The target was a DNA-binding helix-turn-helix protein.

Target sequence: MNEMIDRTSIGMKLSKLRGGKDRNKVAVDLGISVSTLGMYEQGRRIPRDEIKIKIADYYGVSVSELFYTN

Starting nanobody, numbered sequentially along the chain: QVQLVESGGGSVQAGGSLRLSCAASGVTSSIRRMGWFRQAPGKQREFVAAINTRSGNTYYADSVKGRFTITRDNAKNTMYLQMDSLKPEDTAVYYCNANVLSSDFTLIDYWGQGTQVTVSS

Here is the predicted structure of the unmutated complex.
Amino acid sequence: MNEMIDRTSIGMKLSKLRGGKDRNKVAVDLGISVSTLGMYEQGRRIPRDEIKIKIADYYGVSVSELFYTN
Amino acid sequence: QVQLVESGGGSVQAGGSLRLSCAASGVTSSIRRMGWFRQAPGKQREFVAAINTRSGNTYYADSVKGRFTITRDNAKNTMYLQMDSLKPEDTAVYYCNANVLSSDFTLIDYWGQGTQVTVSS
């Protein structure tokens, strides 16, 4: 499937959604470490499904829009 | 465009309650998230509470958990912040916030003009 080749696209979307907001504060709100959030935003790691749901809900987007749509 | 108008601010003694309202108008179907921020004199604006407009899930700053409750009436495009057990440190200008997702996948912030909350001991 195409999920693994989209890590850079997902990372870019996450960075745009966070924008100028402090990464530390967003990581606390999401219940993950700052370094883990950084890895997602850099495209170095894809979140597990539970975390995908939390991230999408936090930003007010759907899991599909964020993780499964180019 | 989205316009936000806060109401319900005022003065109250410590231990009291207030309910803030934020009425949204304009292209309100585009709003993905609504929330409240506050700013005391000389301090940075800080997050208070937020609600996802689709799921209804809520988020709170640690300093207000258990005392403040955010709700939304979808039919009226109005968000509320019930503030109970108020403390002098809750004194601030409270701002309504709404987030709209742009076509380039950026969250755009809309802000109200703010409403003063003063809690005296």

All structures and binding outcomes here were predicted by computer rather than measured.

## Step 1: N52W

For N52W, predicted binding was much lower. The binder's N52, in CDR2, had packed against the target's helical D57 and hydrogen-bonded to both its side chain and backbone. The variant could not be placed reliably, perhaps because a bulky indole cannot reproduce a small amide's bonds.

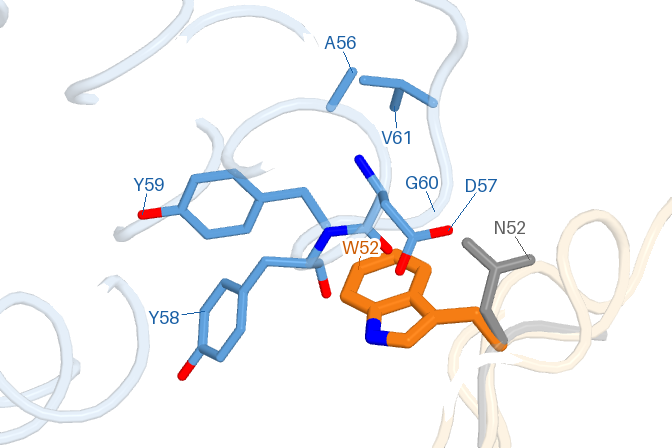
N52W overlaid on the earlier pose near target D57, Y58 and G60, with the old side chain gray, the new one orange and target residues blue. Throughout, dashed lines are the polar contacts of just the one model drawn; a bond that most other predictions lack is treated as absent in the text.

## Step 2: Y59W

The Y59W variant was expected to bind far more loosely than the working design. The binder's Y59, also in CDR2, had hydrogen-bonded to target D57 and rested against target Y58. Tryptophan remained aromatic but lacked the hydroxyl, and no dependable pose emerged.

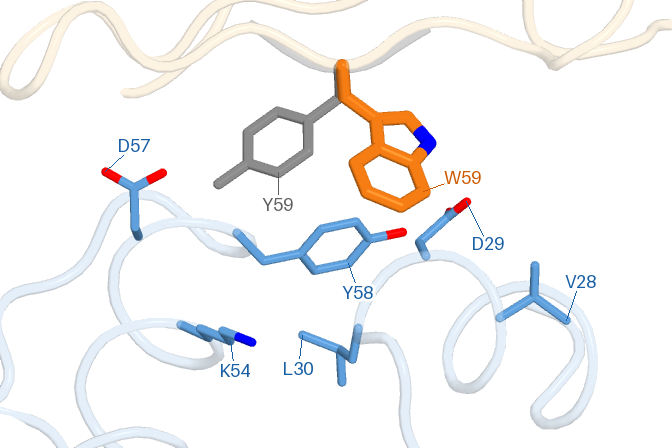
Y59W overlaid on the earlier pose near target K54, D57 and Y58.

## Step 3: L101G

L101G seemed to hurt predicted binding badly. This CDR3 leucine had lain against V61 in a target loop. Glycine removed that hydrophobic contact and may have loosened CDR3; the binding geometry became uncertain.

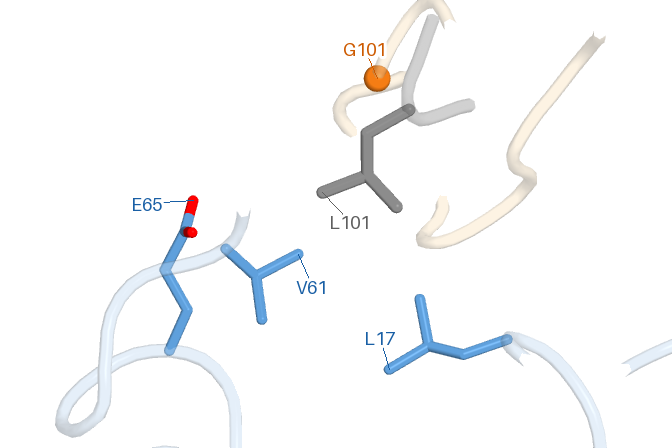
L101G overlaid on the earlier pose near target L17, V61 and E65.

## Step 4: N52L

In terms of predicted binding, N52L was a large setback. Leucine is close to asparagine in size but cannot form its hydrogen bonds to target D57. Again no reliable complex formed, suggesting that polarity mattered here as well as size.

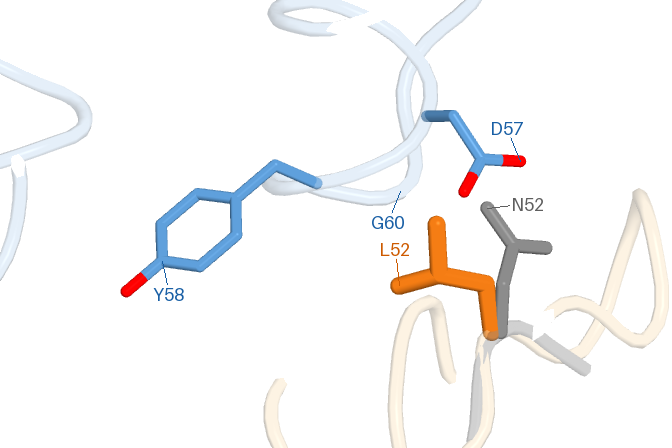
N52L overlaid on the earlier pose near target D57, Y58 and G60.

## Step 5: N99Q

N99Q brought a gain in predicted affinity and entered the working design. The binder's N99, in CDR3, had made no lasting contact with the target. The longer glutamine just grazed target K21, while binder F105 lost contact with target V61. These changes did not explain the gain.

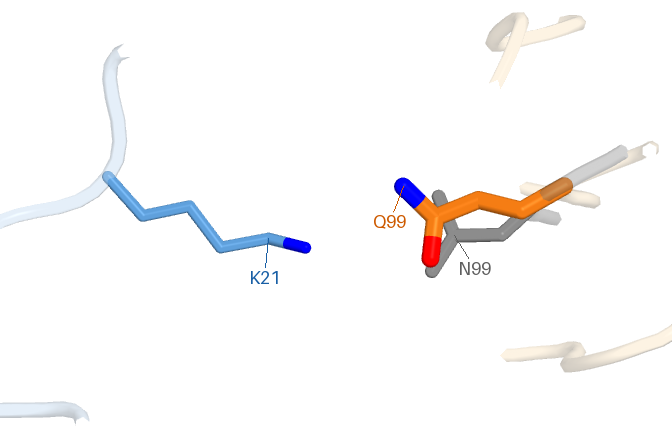
N99Q beside target K21.

## Step 6: R32A

With R32A introduced, predicted affinity fell sharply. The binder's R32, in CDR1, had formed a salt bridge with target E65, packed on target G60 and hydrogen-bonded to its backbone. Alanine could supply neither polar interaction, and the variant had no convincing pose.

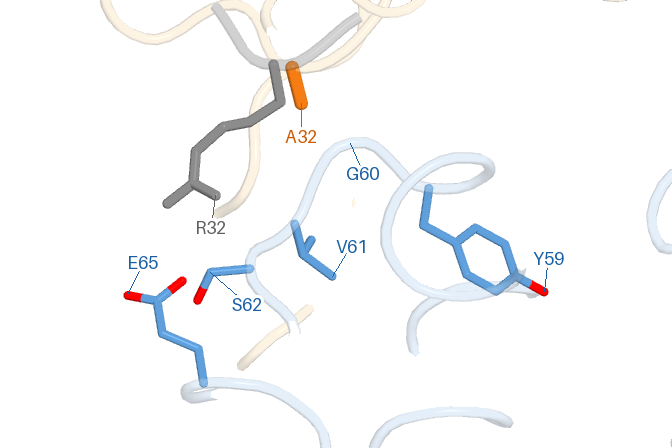
R32A near target G60, V61 and E65.

## Step 7: Y59I

For Y59I, computed binding was much lower, and the complex could not be modelled with confidence. Isoleucine offered neither a hydroxyl for target D57 nor a ring for target Y58, so hydrophobicity alone appeared insufficient.

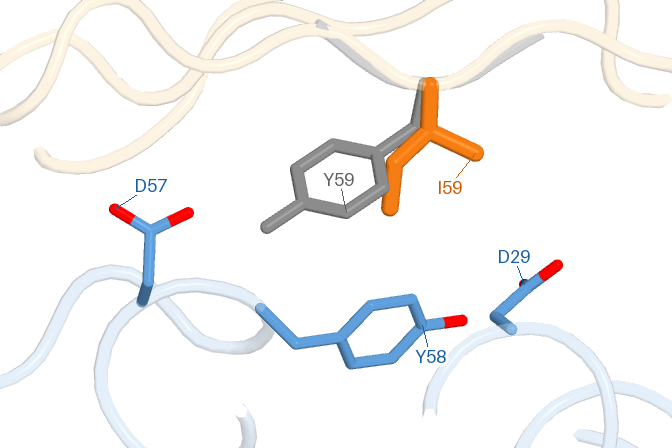
Y59I overlaid on the earlier pose near target D29, D57 and Y58.

## Step 8: F105W

The F105W variant was predicted to bind more tightly and became the working design. In CDR3, F105 had packed against the target's helical K13, L17, E65 and L66. Tryptophan kept these contacts, added target K16 and V61, and made a backbone-to-backbone hydrogen bond with L17.

The larger ring probably covered this patch more fully, meeting both hydrophobic residues and the nonpolar stems of charged ones. Elsewhere, binder R33 gained contact with target Y59, and binder L101 lost target V61.

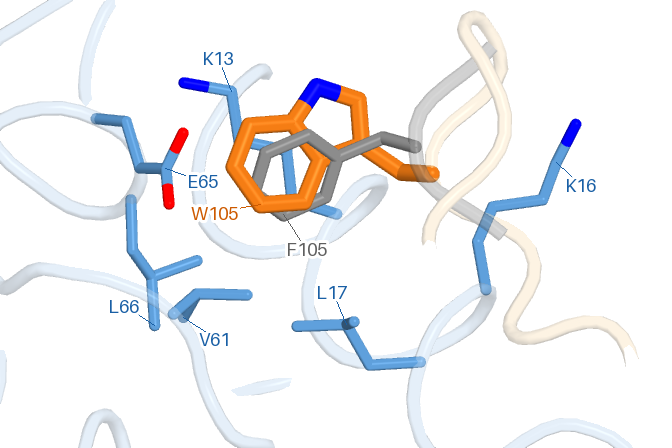
F105W among target K13, K16, L17, V61, E65 and L66.

## Step 9: L107Y

L107Y appeared to damage predicted binding severely. The binder's L107, in CDR3, had packed against target L17. Tyrosine left the pose unresolved, possibly because its rigid, polar-tipped ring suited the space less well than leucine.

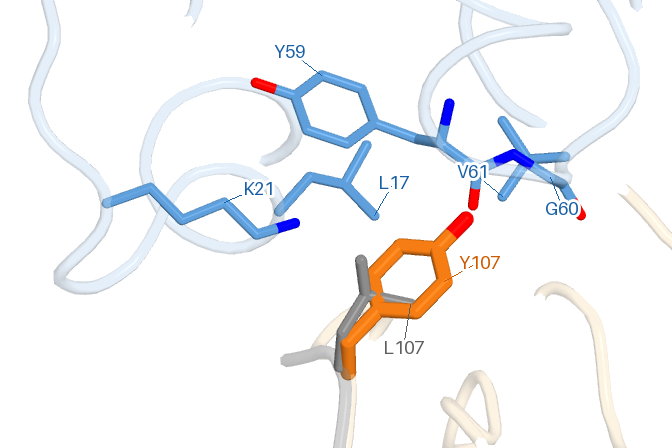
L107Y overlaid on the earlier pose near target L17, K21 and Y59.

## Step 10: R32T

For predicted binding, R32T was far behind the working design. Threonine still touched target G60 but lost the hydrogen bond to it and the E65 salt bridge. Binder R33, N52 and Y59 also lost packing contacts, and new ones from binder L101 and L107 apparently did not compensate.

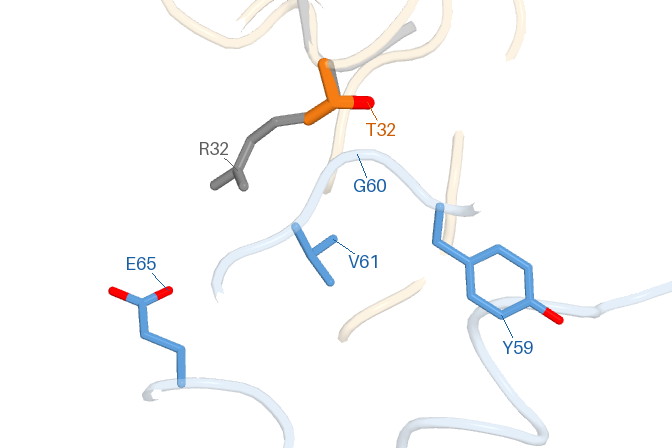
R32T near target G60, V61 and E65.

## Step 11: S55K and W105Y

Together, S55K and W105Y gave a large loss of predicted affinity. The CDR2 serine had hydrogen-bonded to target D57, and W105 had covered the patch around target L17. Lysine might have been too long despite its complementary charge, or tyrosine too small and polar. No trustworthy pose resulted, and the two effects could not be separated.

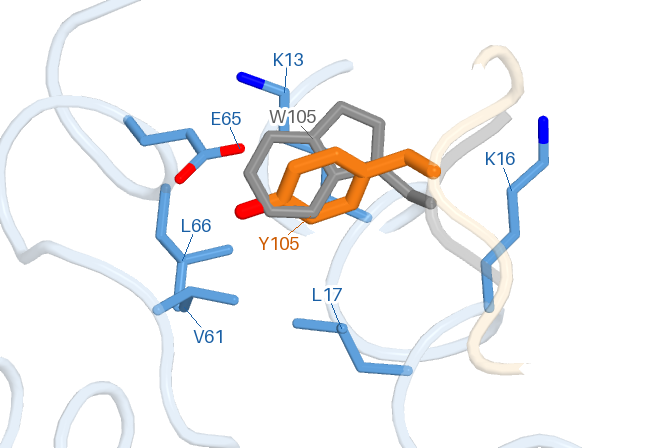
W105Y near target K13, K16, L17, V61, E65 and L66.

## Step 12: R33S

With R33S in place, modelled affinity dropped steeply. This CDR1 arginine had hydrogen-bonded to the backbone of target Y58 and packed on target Y59, although it lay near the like-charged target K21. Serine gave no reliable pose, suggesting that arginine's reach outweighed any repulsion.

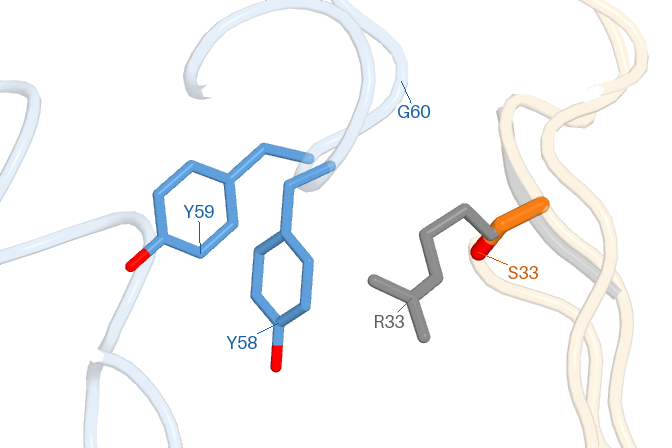
R33S overlaid on the earlier pose near target Y58, Y59 and G60.

## Step 13: N52S

For N52S, predicted binding was much lower. Serine kept the hydrogen bond to the backbone of target D57 but lost the side-chain bond and the packing, while binder R33 and R54 gained contacts elsewhere. Taken with the tryptophan and leucine variants, this suggested a need for both asparagine's size and its amide.

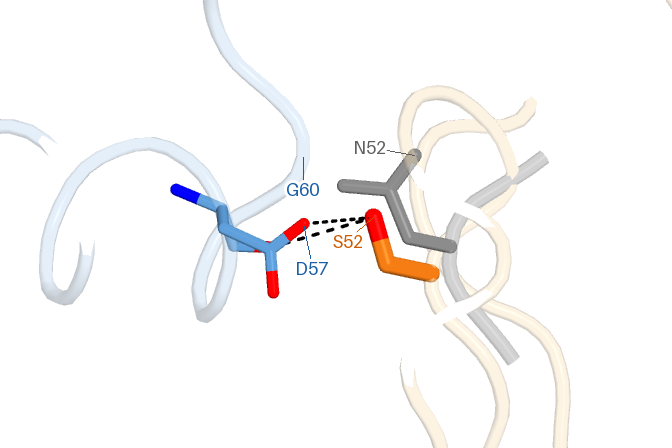
N52S near target D57 and G60.

## Step 14: R32S

The R32S variant was expected to bind far more weakly. Like threonine, serine touched target G60 without arginine's hydrogen bond or its salt bridge to target E65. Binder L101 regained target V61, while binder R33 lost target Y59. A short hydroxyl side chain seemed a poor replacement.

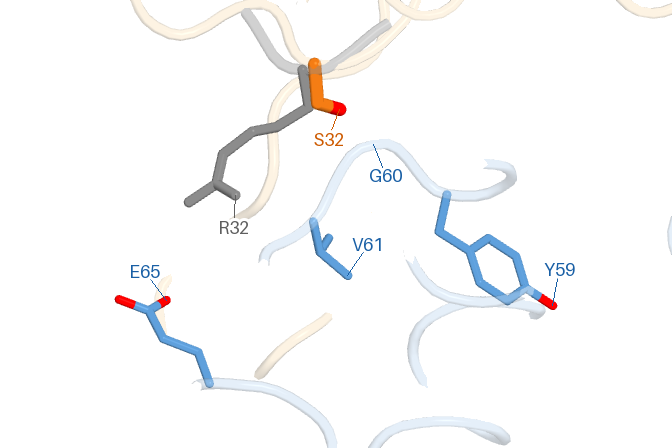
R32S near target G60, V61 and E65.

## Step 15: Y59K

Y59K seemed to hurt computed binding greatly. Although lysine could in principle pair with target D57, it made no persistent target contact, and binder R33 also lost its packing on target Y59. Tyrosine's ring probably positioned its hydroxyl in a way that none of the replacements could imitate.

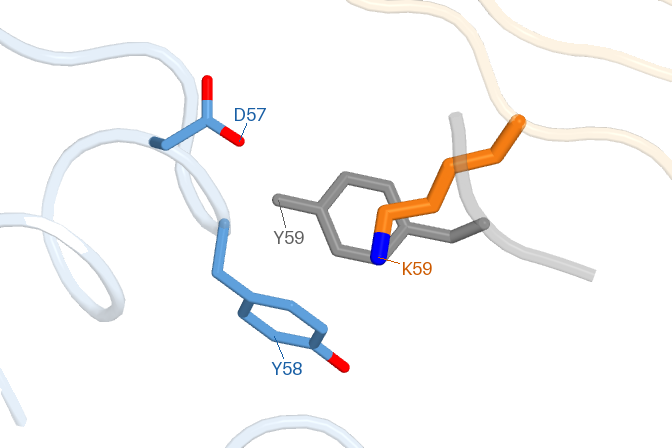
Y59K near target D57 and Y58.

## Step 16: R32G and N57H

In terms of predicted binding, R32G with N57H was an improvement, and both joined the working design. Glycine barely reached target G60, giving up the hydrogen bond and the E65 salt bridge. In CDR2, histidine kept asparagine's hydrogen bond and packing with target D57.

Binder R54 now hydrogen-bonded to the backbone of target G60, perhaps taking over part of R32's role. Binder L101 regained target V61, and binder R33 shifted its packing from target Y59 to Y58. Glycine may have allowed an adjustment that alanine, threonine and serine did not, or histidine may have offset a loss. Neither substitution was tested alone.

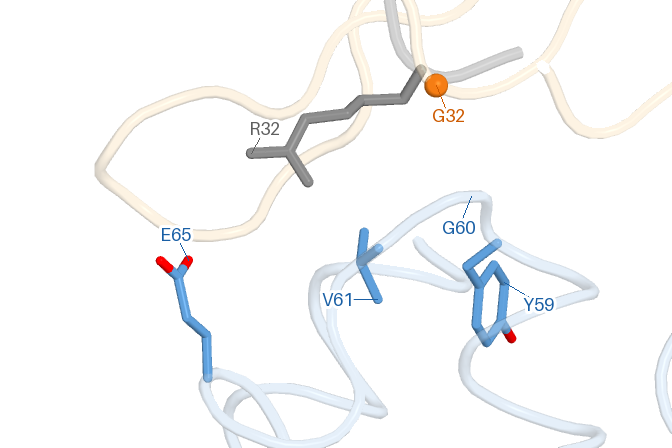
R32G near target G60, V61 and E65.

## Step 17: L101F and W105R

L101F with W105R produced a large loss in predicted affinity. L101 had packed on target V61, and W105 on the adjoining patch. Phenylalanine added bulk, while arginine brought positive charge near target K13 and K16. Either could have been responsible, and the pose was too uncertain to tell.

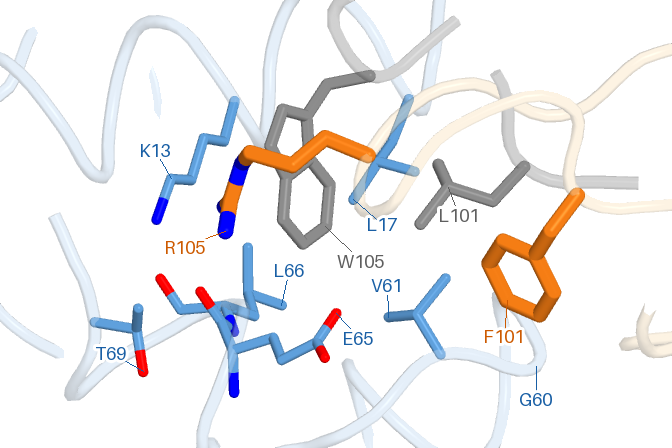
L101F and W105R overlaid on the earlier pose near target K13, L17, V61 and E65.

## Step 18: G32R and L107V

With G32R and L107V introduced, predicted affinity fell sharply. Arginine restored the packing on target G60 and the salt bridge to E65, while the shorter valine kept target L17 but lost target Y59. Binder W105 lost its backbone bond to L17, binder L101 moved from target V61 to L17, and binder D104 gained a backbone bond to target K16. The salt bridge did not rescue the pair, though neither substitution could be singled out as the cause.

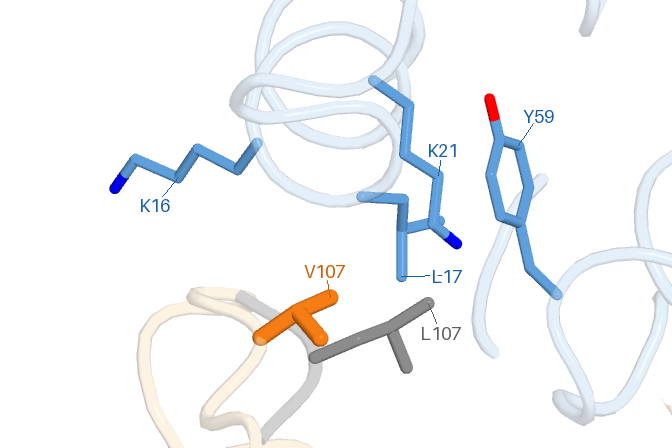
L107V near target K16, L17, K21 and Y59.

## Step 19: T28I

For T28I, predicted binding held about steady, and the working design was unchanged. Neither threonine nor isoleucine at this CDR1 position made lasting contact with the target, which probably explained the indifference.

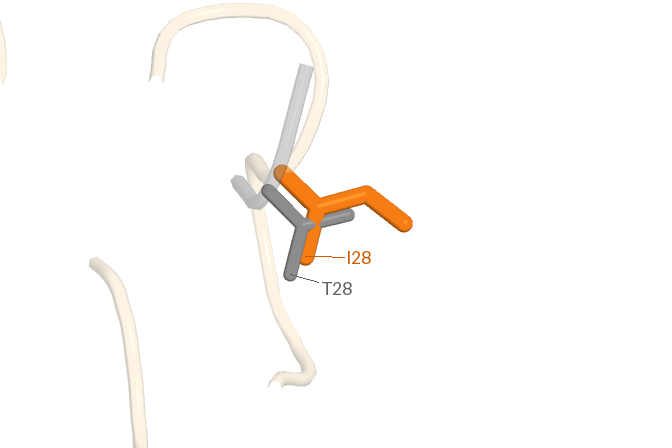
T28I, with no target residue close enough to be drawn.

## The resulting design

The best design carried R32G, N57H, N99Q and F105W. It had a confidently modelled interface and was predicted to bind far better than the starting nanobody.

Final sequence: QVQLVESGGGSVQAGGSLRLSCAASGVTSSIGRMGWFRQAPGKQREFVAAINTRSGHTYYADSVKGRFTITRDNAKNTMYLQMDSLKPEDTAVYYCNAQVLSSDWTLIDYWGQGTQVTVSS

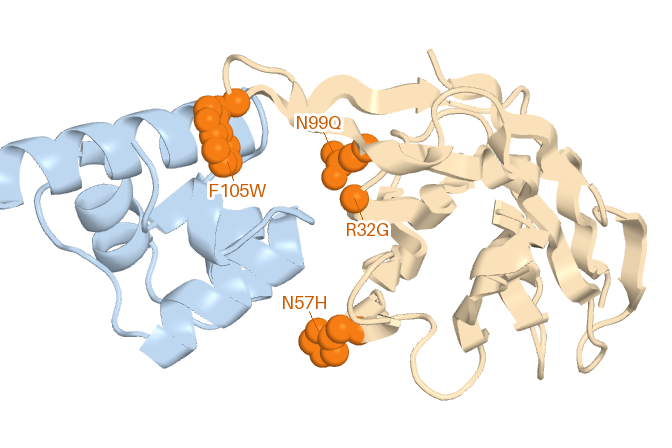
The final complex, with the target pale blue, the binder pale orange and side chains that differ from the start as orange spheres.

The predictions favored a polar grip around target D57, supplied by binder N52, S55, H57 and Y59. Asparagine at 52 and tyrosine at 59 outperformed every replacement tried. Binder R33 and R54 reached the backbone of target Y58 and G60, respectively. Arginine at 32 proved dispensable only when glycine replaced it alongside N57H, and glutamine at 99 was preferred for reasons that remained unclear.

On the patch around target L17, V61 and L66, the predictions favored a broad aromatic side chain, tryptophan at binder position 105, flanked by leucines at 101 and 107. They argued against stripping the side chain at 101, placing tyrosine at 107, shortening R33, or trading the fitted hydrogen bonds around target D57 for bulk or a simple opposite charge.